# Design review of a minibinder against a CoA pyrophosphatase

A tryptophan on a helix marked the site on this target, a CoA pyrophosphatase from Propionibacteriaceae. Around it lay an aspartate, a nonpolar patch and a pair of prolines. All structures and binding outcomes here were computed, not measured.

Target sequence: MLLTEAADPEVTFVTRAETLRRHAGQVALPGGAVDPGDESRFATALREAHEEIGLDPVGVSLVGELPPLWVPASRYDVTTVVATWRGDGELWPADPAETGAVHQFAVSALAAPGTRVTAQHPLGFRGPAFVLDDTFIWGLTAHLVDWVLDLAGWARPWDKSRVVDIPERFLRD

Starting binder, 83 residues: QNLHLELLRDILKTYSQLRKKFAKNPDDEEEALKELKKFKKKFIKKRKELHEKTGIVFDYSDSDKSLDKHIESIIKVIEEAKR

The predicted pose of the binder on its target:
């Protein structure tokens, strides 16, 4: 999770390329699997962010790591690295075959009660989600943002009974 | 100076320290439970102090349940690492 060094930080997201077979058009945090030769989870996160969004690793400072989460759908333990950068460089889809867009949303916008909804899967599963203009953040990404908002004291009360169905285009595999 | 980022840094540092401590002393369950209870209390108190300093009027009834769930998830990860 990449945050700008500001009073109201911006969180950086990617939208997966529409041409991908899996998770096309879904919003995610920059990241990926550990490679041989990565010295740490932070090193993996910096390498993946540089590849996906052109992040210069020199200006990035580690905040910490979230505890690992087991993701049943992927069968992986996910470790989220939290880091800051000054926000004075350009970020872009540096690998357009994998990355369709780069988004930055302020923590104040993500925490706004009107942004927050409960997403419902057709199988009945529910979780936190964020609606920001035409961007829909759900699933693992929304769980991680929800977690960080609480841990950092940014969270505000929101209406968890406001349920929306996950758009069908994100359910195609 | 961002007090929210300092709070986040503090909780993640404390988590890392507790995880390392449990890796060294896996058999001391009473001490482990005591440290986890202290961690939860410390963090809830620091979050409340932050909201008081920023003048945010906040309904803690729903937020406390969400925060408790996220802290308990951290505690569960530490407990599982012990096994």
């Amino acid at each position: 999770m990449l945050l700008t060094e500001a009073a109201d930080p911006e969180v950086t997201f990617v939208t997966r390329a529409e041409t991908l077979r899996r998770h096309a058009g879904q919003v995610a945090l920059p990241g990926g699997a550990v490679d041989p030769g990565d010295e740490s989870r932070f090193a993996t996160a910096l390498r993946e962010a540089h590849e996906e969004i052109g992040l210069d690793p020199v200006g990035v400072s580690l905040v910490g790591e979230l505890p690992p989460l087991w993701v049943p759908a992927s069968r992986y333990d996910v470790t989220t690295v939290v880091a800051t950068w000054r926000g004075d460089g350009e970020l872009w889809p540096a690998d357009p075959a994998e990355t369709g867009a780069v988004h930055q949303f302020a923590v104040s916008a993500l925490a706004a009660p009107g942004t927050r909804v409960t997403a419902q899967h057709p199988l009945g599963f529910r979780g936190p989600a964020f609606v920001l203009d035409d961007t829909f953040i759900w699933g693992l990404t929304a769980h991680l943002v929800d977690w960080v908002l609480d841990l950092a004291g940014w969270a505000r009360p929101w209406d968890k009974s406001r349920v929306v169905d996950i758009p069908e285009r994100f359910l195609r595999d | 100076q961002n007090l929210h980022l300092e709070l986040l840094r503090d909780i993640l540092k404390t988590y890392s320290q507790l995880r390392k401590k449990f890796a060294k002393n896996p058999d001391d369950e009473e001490e482990a439970l005591k440290e986890l209870k202290k961690f939860k209390k410390k963090f809830i108190k620091k979050r409340k102090e932050l909201h008081e300093k920023t003048g945010i009027v906040f309904d803690y009834s729903d937020s406390d349940k969400s925060l408790d769930k996220h802290i308990e998830s951290i505690i569960k990860v530490i407990e599982e690492a012990k096994r």

The binder's helix 1 ran past target Trp154, Leu151, Val63 and Pro67. Helix 2 reached Leu151 and Gly153, and helix 3 faced Trp147, Asp150 and the prolines. Each mutant was made from the incumbent, the best design so far, and compared with it.

1. Leu5→Ile and Ser73→Tyr came together. Leu5, in helix 1, had rested against target Thr84 and Trp154, while Ser73, in helix 3, had grazed Trp147. Due to the pair, the predicted interaction was reinforced, and both were kept. Ile5 retained Trp154, and Tyr73 met target Leu69 and Trp147 and hydrogen-bonded to the Pro68 backbone. The ring probably filled space that serine could not, though neither substitution was tested alone.

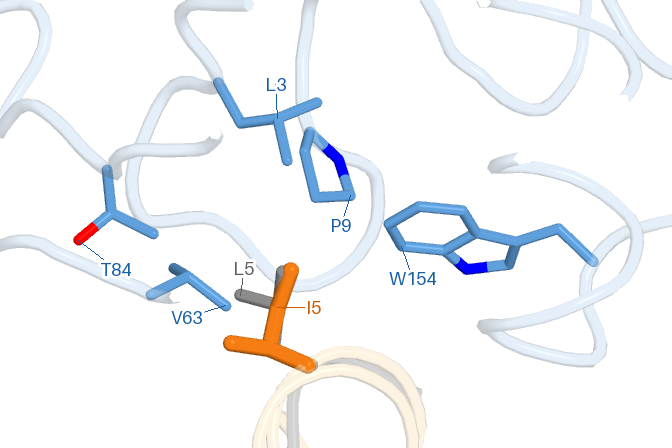
Leu5→Ile, with the old side chain gray, the new one orange, and target residues including Thr84 and Trp154 blue. Throughout, dashed lines are the polar contacts of just the one model drawn; the description keeps to bonds found in a majority of the models.

2. Tyr15→Asn replaced a helix 1 ring that lay against target Pro67. The mutation severely compromised predicted affinity and was dropped. Asn15 held no lasting contact. Aromatic rings stack well on proline, and a short amide presumably could not supply that surface.

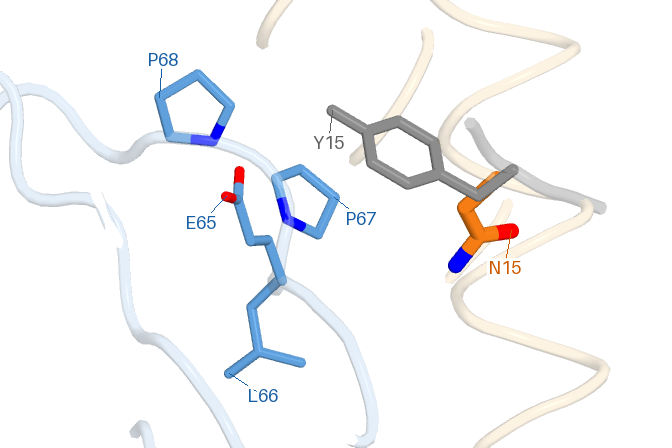
Tyr15→Asn beside target Glu65, Leu66, Pro67 and Pro68.

3. Tyr73→Asn changed the residue contacting target Pro68, Leu69 and Trp147. The predicted call was reduced binding, so tyrosine stayed. Asn73 only brushed Trp147, as serine had, suggesting that small polar side chains fell short here.

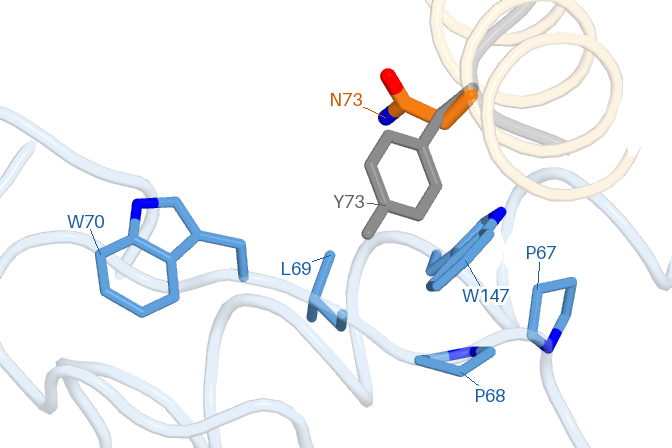
Tyr73→Asn near target Pro68, Leu69 and Trp147.

4. Asp59→Ala altered a loop residue that grazed target Pro157, and Ser66→Asn a helix 3 residue hydrogen-bonded to target Asp150. The computed change in binding was a decrease, and neither was kept. Ala59 skimmed target Ala155, while Asn66 touched Asp150 without the hydrogen bond. That loss may have mattered, but the substitutions were not separated.

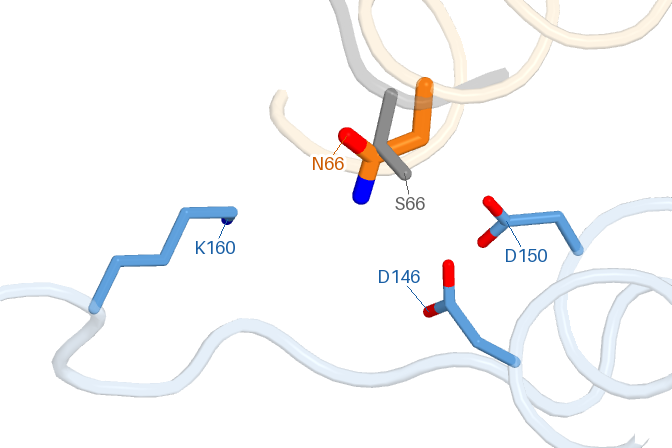
Ser66→Asn with target Asp146, Asp150 and Lys160.

5. Leu7→Pro fell where helix 1 leaned on target Ala152. Within the binder, this change greatly decreased predicted affinity and was rejected. Pro7 scarcely reached target Leu151 and Ala152, and binder Asn2 and His4 lost hydrogen bonds to the target backbone. Proline lacks a backbone amide hydrogen and probably distorted the helix.

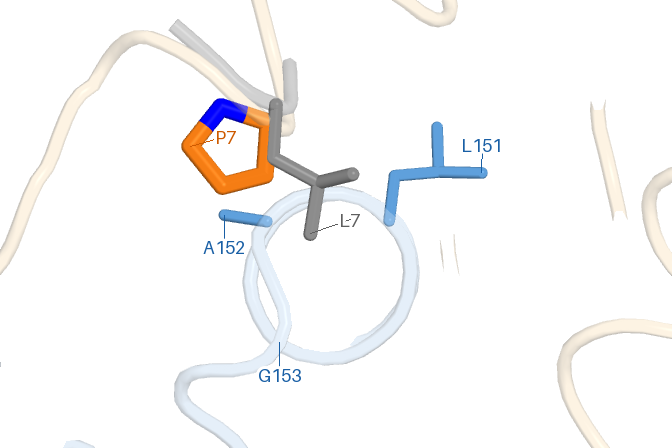
Leu7→Pro beside target Leu151, Ala152 and Gly153.

6. Leu8→Ala shortened a helix 1 side chain seated among target Val63, Leu151 and Ala152. The prediction: a far worse binder, which was discarded. The mutant could not be placed reliably on the target, hinting that leucine's nonpolar bulk anchored the helix.

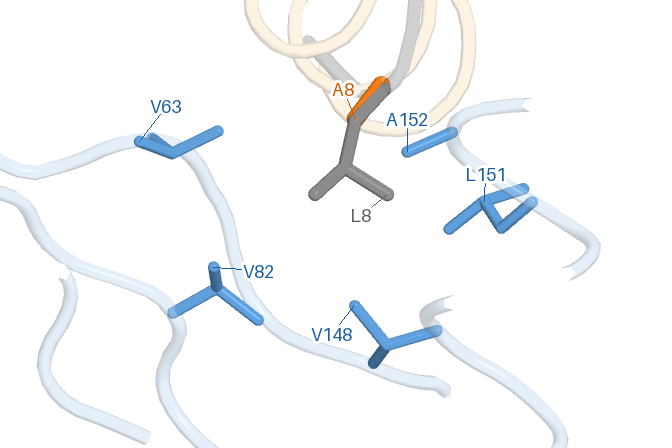
Leu8→Ala among target Val63, Val148, Leu151 and Ala152.

7. His51→Leu replaced a helix 2 residue hydrogen-bonded to the backbone of target Gly153. Due to this substitution, the modelled interaction was strengthened, and the mutant became the incumbent. Leu51 lay against Gly153, and binder Arg47 gained a hydrogen bond to the target Asp150 backbone. A small resettling of helix 2 may have outweighed the contacts lost.

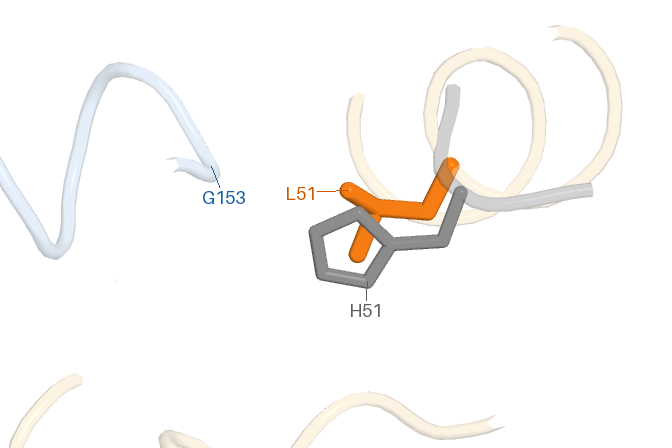
His51→Leu next to target Gly153.

8. Tyr60→Phe accompanied His70→Trp. Loop residue Tyr60 had touched target Pro157, while His70, in helix 3, had contacted Asp146 and Trp147 and hydrogen-bonded to Asp150. The pair sharply compromised predicted affinity and was dropped. Phe60 had no stable partner, and Trp70 met target Pro67 and Leu151. Binder Leu67 and Ile74 lost contacts, so the indole may have displaced helix 3, though losing Tyr60's hydroxyl could also have mattered.

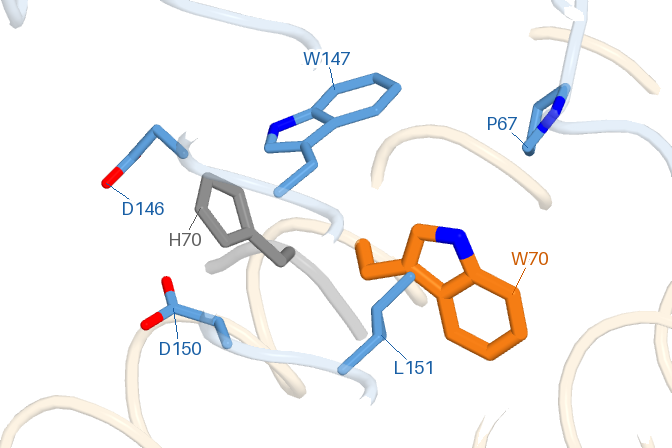
His70→Trp with target Pro67, Trp147, Asp150 and Leu151.

9. Arg47→Asn shortened the helix 2 residue bonded to the backbone of target Asp150. The predicted call was greatly reduced binding, and arginine stayed. Asn47 made no persistent contact, and binder Leu51 came away from target Gly153. In this incumbent, arginine's reach apparently helped hold helix 2 against the target.

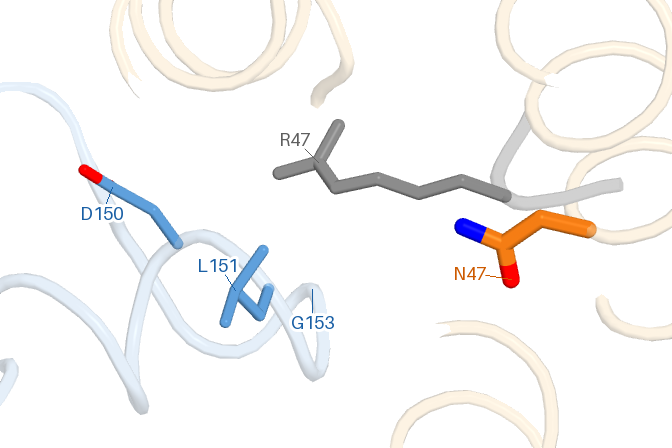
Arg47→Asn near target Asp150, Leu151 and Gly153.

10. Ile56→Arg, His70→Ile and Lys82→Arg were combined. Loop residue Ile56 had grazed target Gly153, His70 had engaged Asp146, Trp147 and Asp150, and Lys82, in helix 3, had no regular partner. The computed change in binding was an increase, and all three were carried forward. Arg56 hydrogen-bonded to the backbone of target Gly153 and Ala155, Ile70 settled against Pro67 and Leu151, and Arg82 remained unengaged. Arginine's hydrogen bonds or isoleucine's compact nonpolar fit could explain the gain, but neither was isolated.

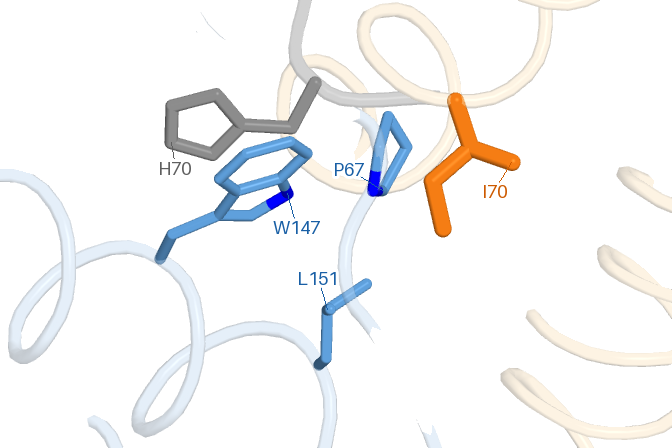
His70→Ile near target Pro67, Trp147 and Leu151, with the old binder laid onto the new pose.

11. Ser66→Asn and Lys69→His changed helix 3, where both residues had contacted target Trp147 and Ser66 had also touched Asp150 and Leu151. Within the binder, these changes decreased predicted affinity and were rejected. Both positions kept their partners, and Asn66 added a hydrogen bond to Asp150. Binder Arg56 lost its bond to target Ala155, but the contacts did not clearly explain the decline.

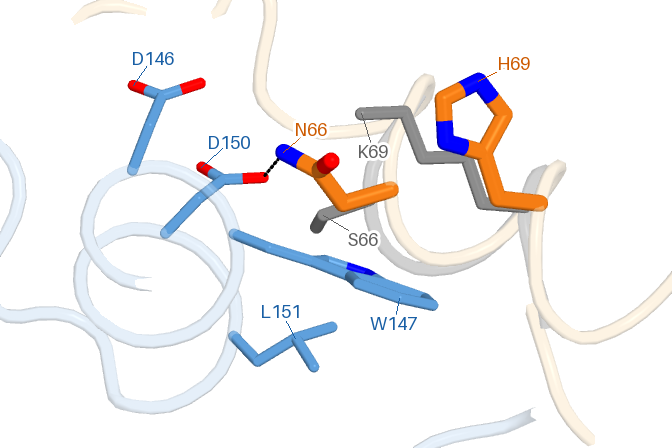
Ser66→Asn and Lys69→His beside target Trp147, Asp150 and Leu151.

12. Arg47→Asn was paired with Ser61→Lys. Arg47 had bonded to the target Asp150 backbone and touched Gly153, while Ser61, in helix 3, had no lasting contact. The prediction: about the same binding, so the incumbent stood. Asn47 now made the Asp150 bond itself, and Lys61 found no partner. Arg56, absent from mutant 9, may have steadied this region, although an effect of Lys61 was not excluded.

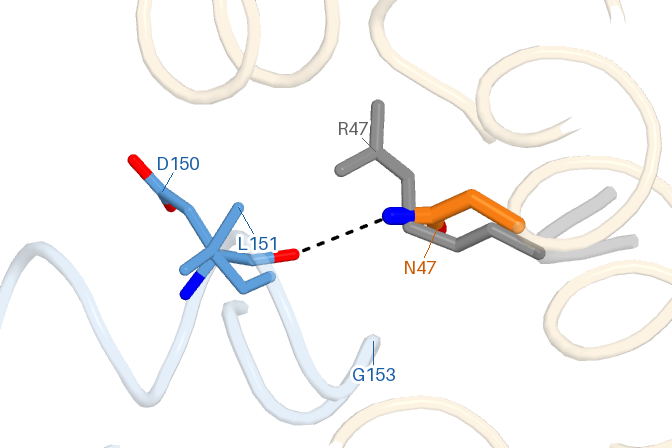
Arg47→Asn with target Asp150, Leu151 and Gly153.

13. Asn2→Lys, Leu8→Ile and Leu51→Trp came together. Asn2, near the binder's N-terminus, had bonded to the backbone of target Ala6 and Ala7, Leu8 had touched Val63 and Leu151, and Leu51 had grazed Gly153. Due to the trio, the predicted interaction was undermined, and none was kept. Lys2 disengaged, Ile8 traded target Val63 for Val148 and Ala152, and Trp51 bonded to the Gly153 backbone. Losing Asn2's bonds or Leu8's fit was a plausible cause.

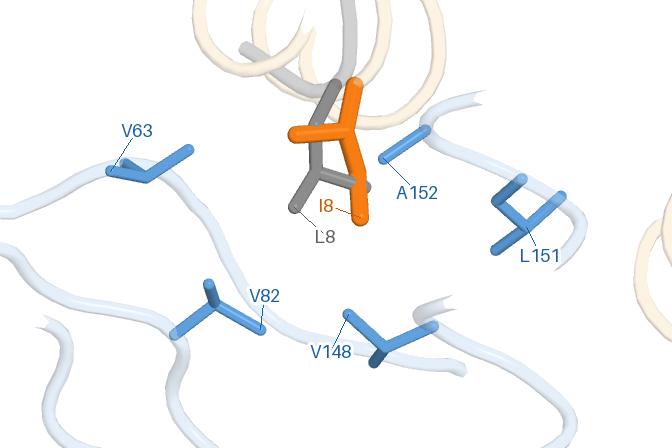
Leu8→Ile among target Val63, Val148, Leu151 and Ala152.

14. Ile44→Val, in helix 2, and Val57→Pro, in the following loop, altered residues without stable target contacts. The mutations largely spared predicted affinity, and the incumbent remained. Neither new residue engaged the target, and the loop presumably accommodated proline more easily than helix 1 had.

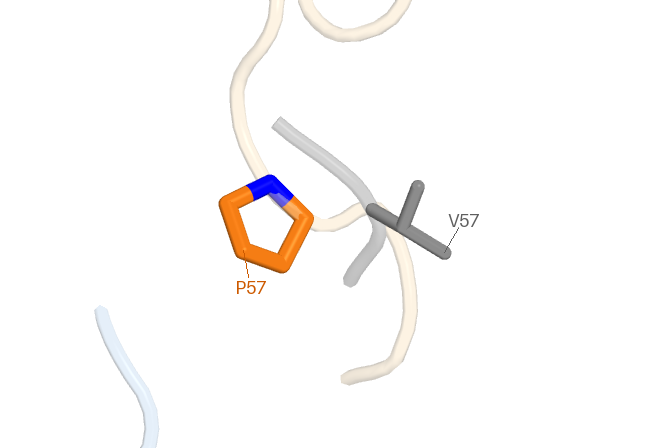
Val57→Pro, with no target residue close enough to be drawn.

15. Glu31→Gln neutralized a helix 2 residue away from the interface. The predicted call was essentially unchanged binding, and it was not adopted. Gln31 also stayed clear of the target. Binder Arg56 again lost its bond to target Ala155, suggesting that this loss alone did not account for mutant 11.

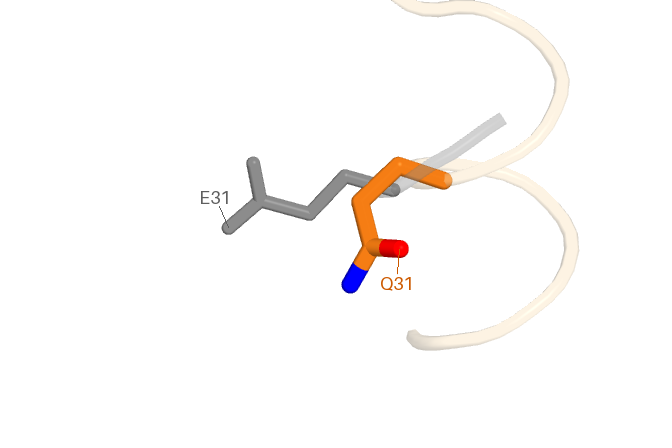
Glu31→Gln, with no target residue near enough to appear.

16. His4→Lys, Arg47→Ile and Tyr60→Lys were combined. His4, in helix 1, had bonded to the target Ala152 backbone and touched Trp154, Arg47 had engaged Asp150 and Gly153, and Tyr60 had brushed Ala155. The computed change in binding was a large decrease, and the mutant was discarded. No trustworthy complex emerged. Removing hydrogen bonds to the target backbone may have contributed, but no single substitution could be blamed.

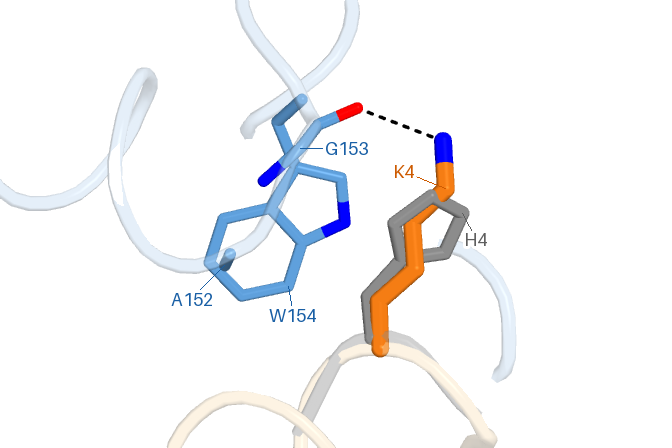
His4→Lys beside target Ala152, Gly153 and Trp154.

17. Arg9→Trp came with Arg47→Thr and Leu50→Tyr. Arg9, in helix 1, had bonded to the target Leu62 backbone and touched Val63, Arg47 had engaged Asp150 and Gly153, and Leu50, in helix 2, had no regular partner. Within the binder, these changes greatly decreased predicted affinity and were rejected. The placement was too uncertain to read contacts from, though losing the arginines' long reach was a possible cause.

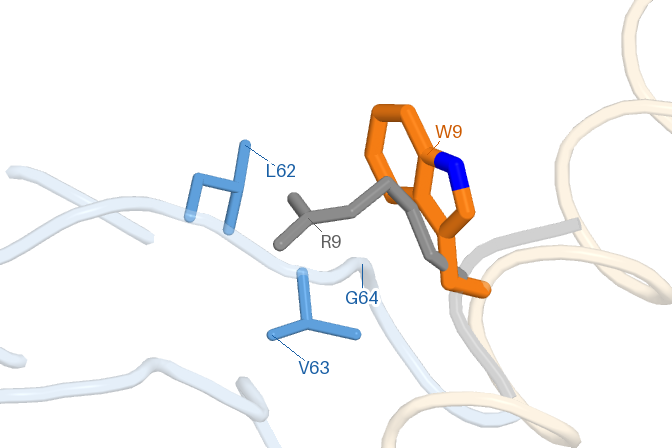
Arg9→Trp near target Leu62, Val63 and Gly64, with the mutant laid onto the earlier design's pose.

The best design was mutant 10, carrying Leu5→Ile, His51→Leu, Ile56→Arg, His70→Ile, Ser73→Tyr and Lys82→Arg. It was predicted to bind far better than the starting design, with a confidently modelled interface.

Final binder: QNLHIELLRDILKTYSQLRKKFAKNPDDEEEALKELKKFKKKFIKKRKELLEKTGRVFDYSDSDKSLDKIIEYIIKVIEEARR

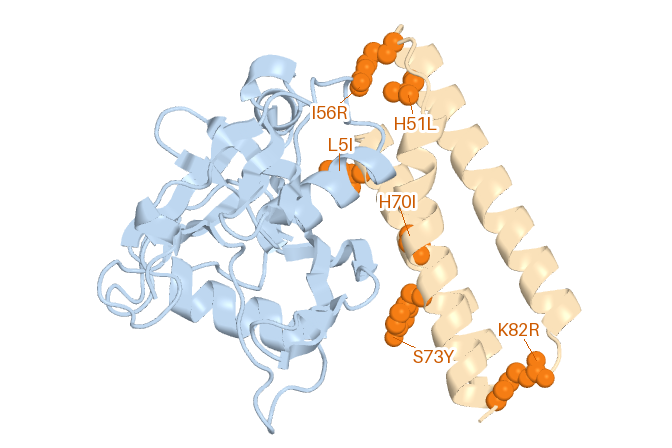
The final complex, with the target pale blue, the binder pale orange and the substituted side chains as orange spheres.

The predictions favored nonpolar cover over target Val63, Pro67 and Leu151. The clearest preferences in the binder were leucine at position 8, tyrosine at 15 and 73 beside the target prolines, and leucine over histidine at 51. Ile5, Leu7, Ile11, Leu12 and Ile70 completed the nonpolar face, although Ile5 and Ile70 arrived only with other substitutions.

Around that face, the favored design hydrogen-bonded to the target backbone through binder Asn2, His4, Arg9, Arg47 and Arg56. A long donor reaching the target stretch from Asp150 to Ala155 seemed especially useful. The predictions argued against proline within helix 1, small side chains at 8, 15 or 73, and shortening Arg47 without Arg56 present. Tryptophan at 70 and asparagine at 66 also warranted caution, though both were tested only in combinations.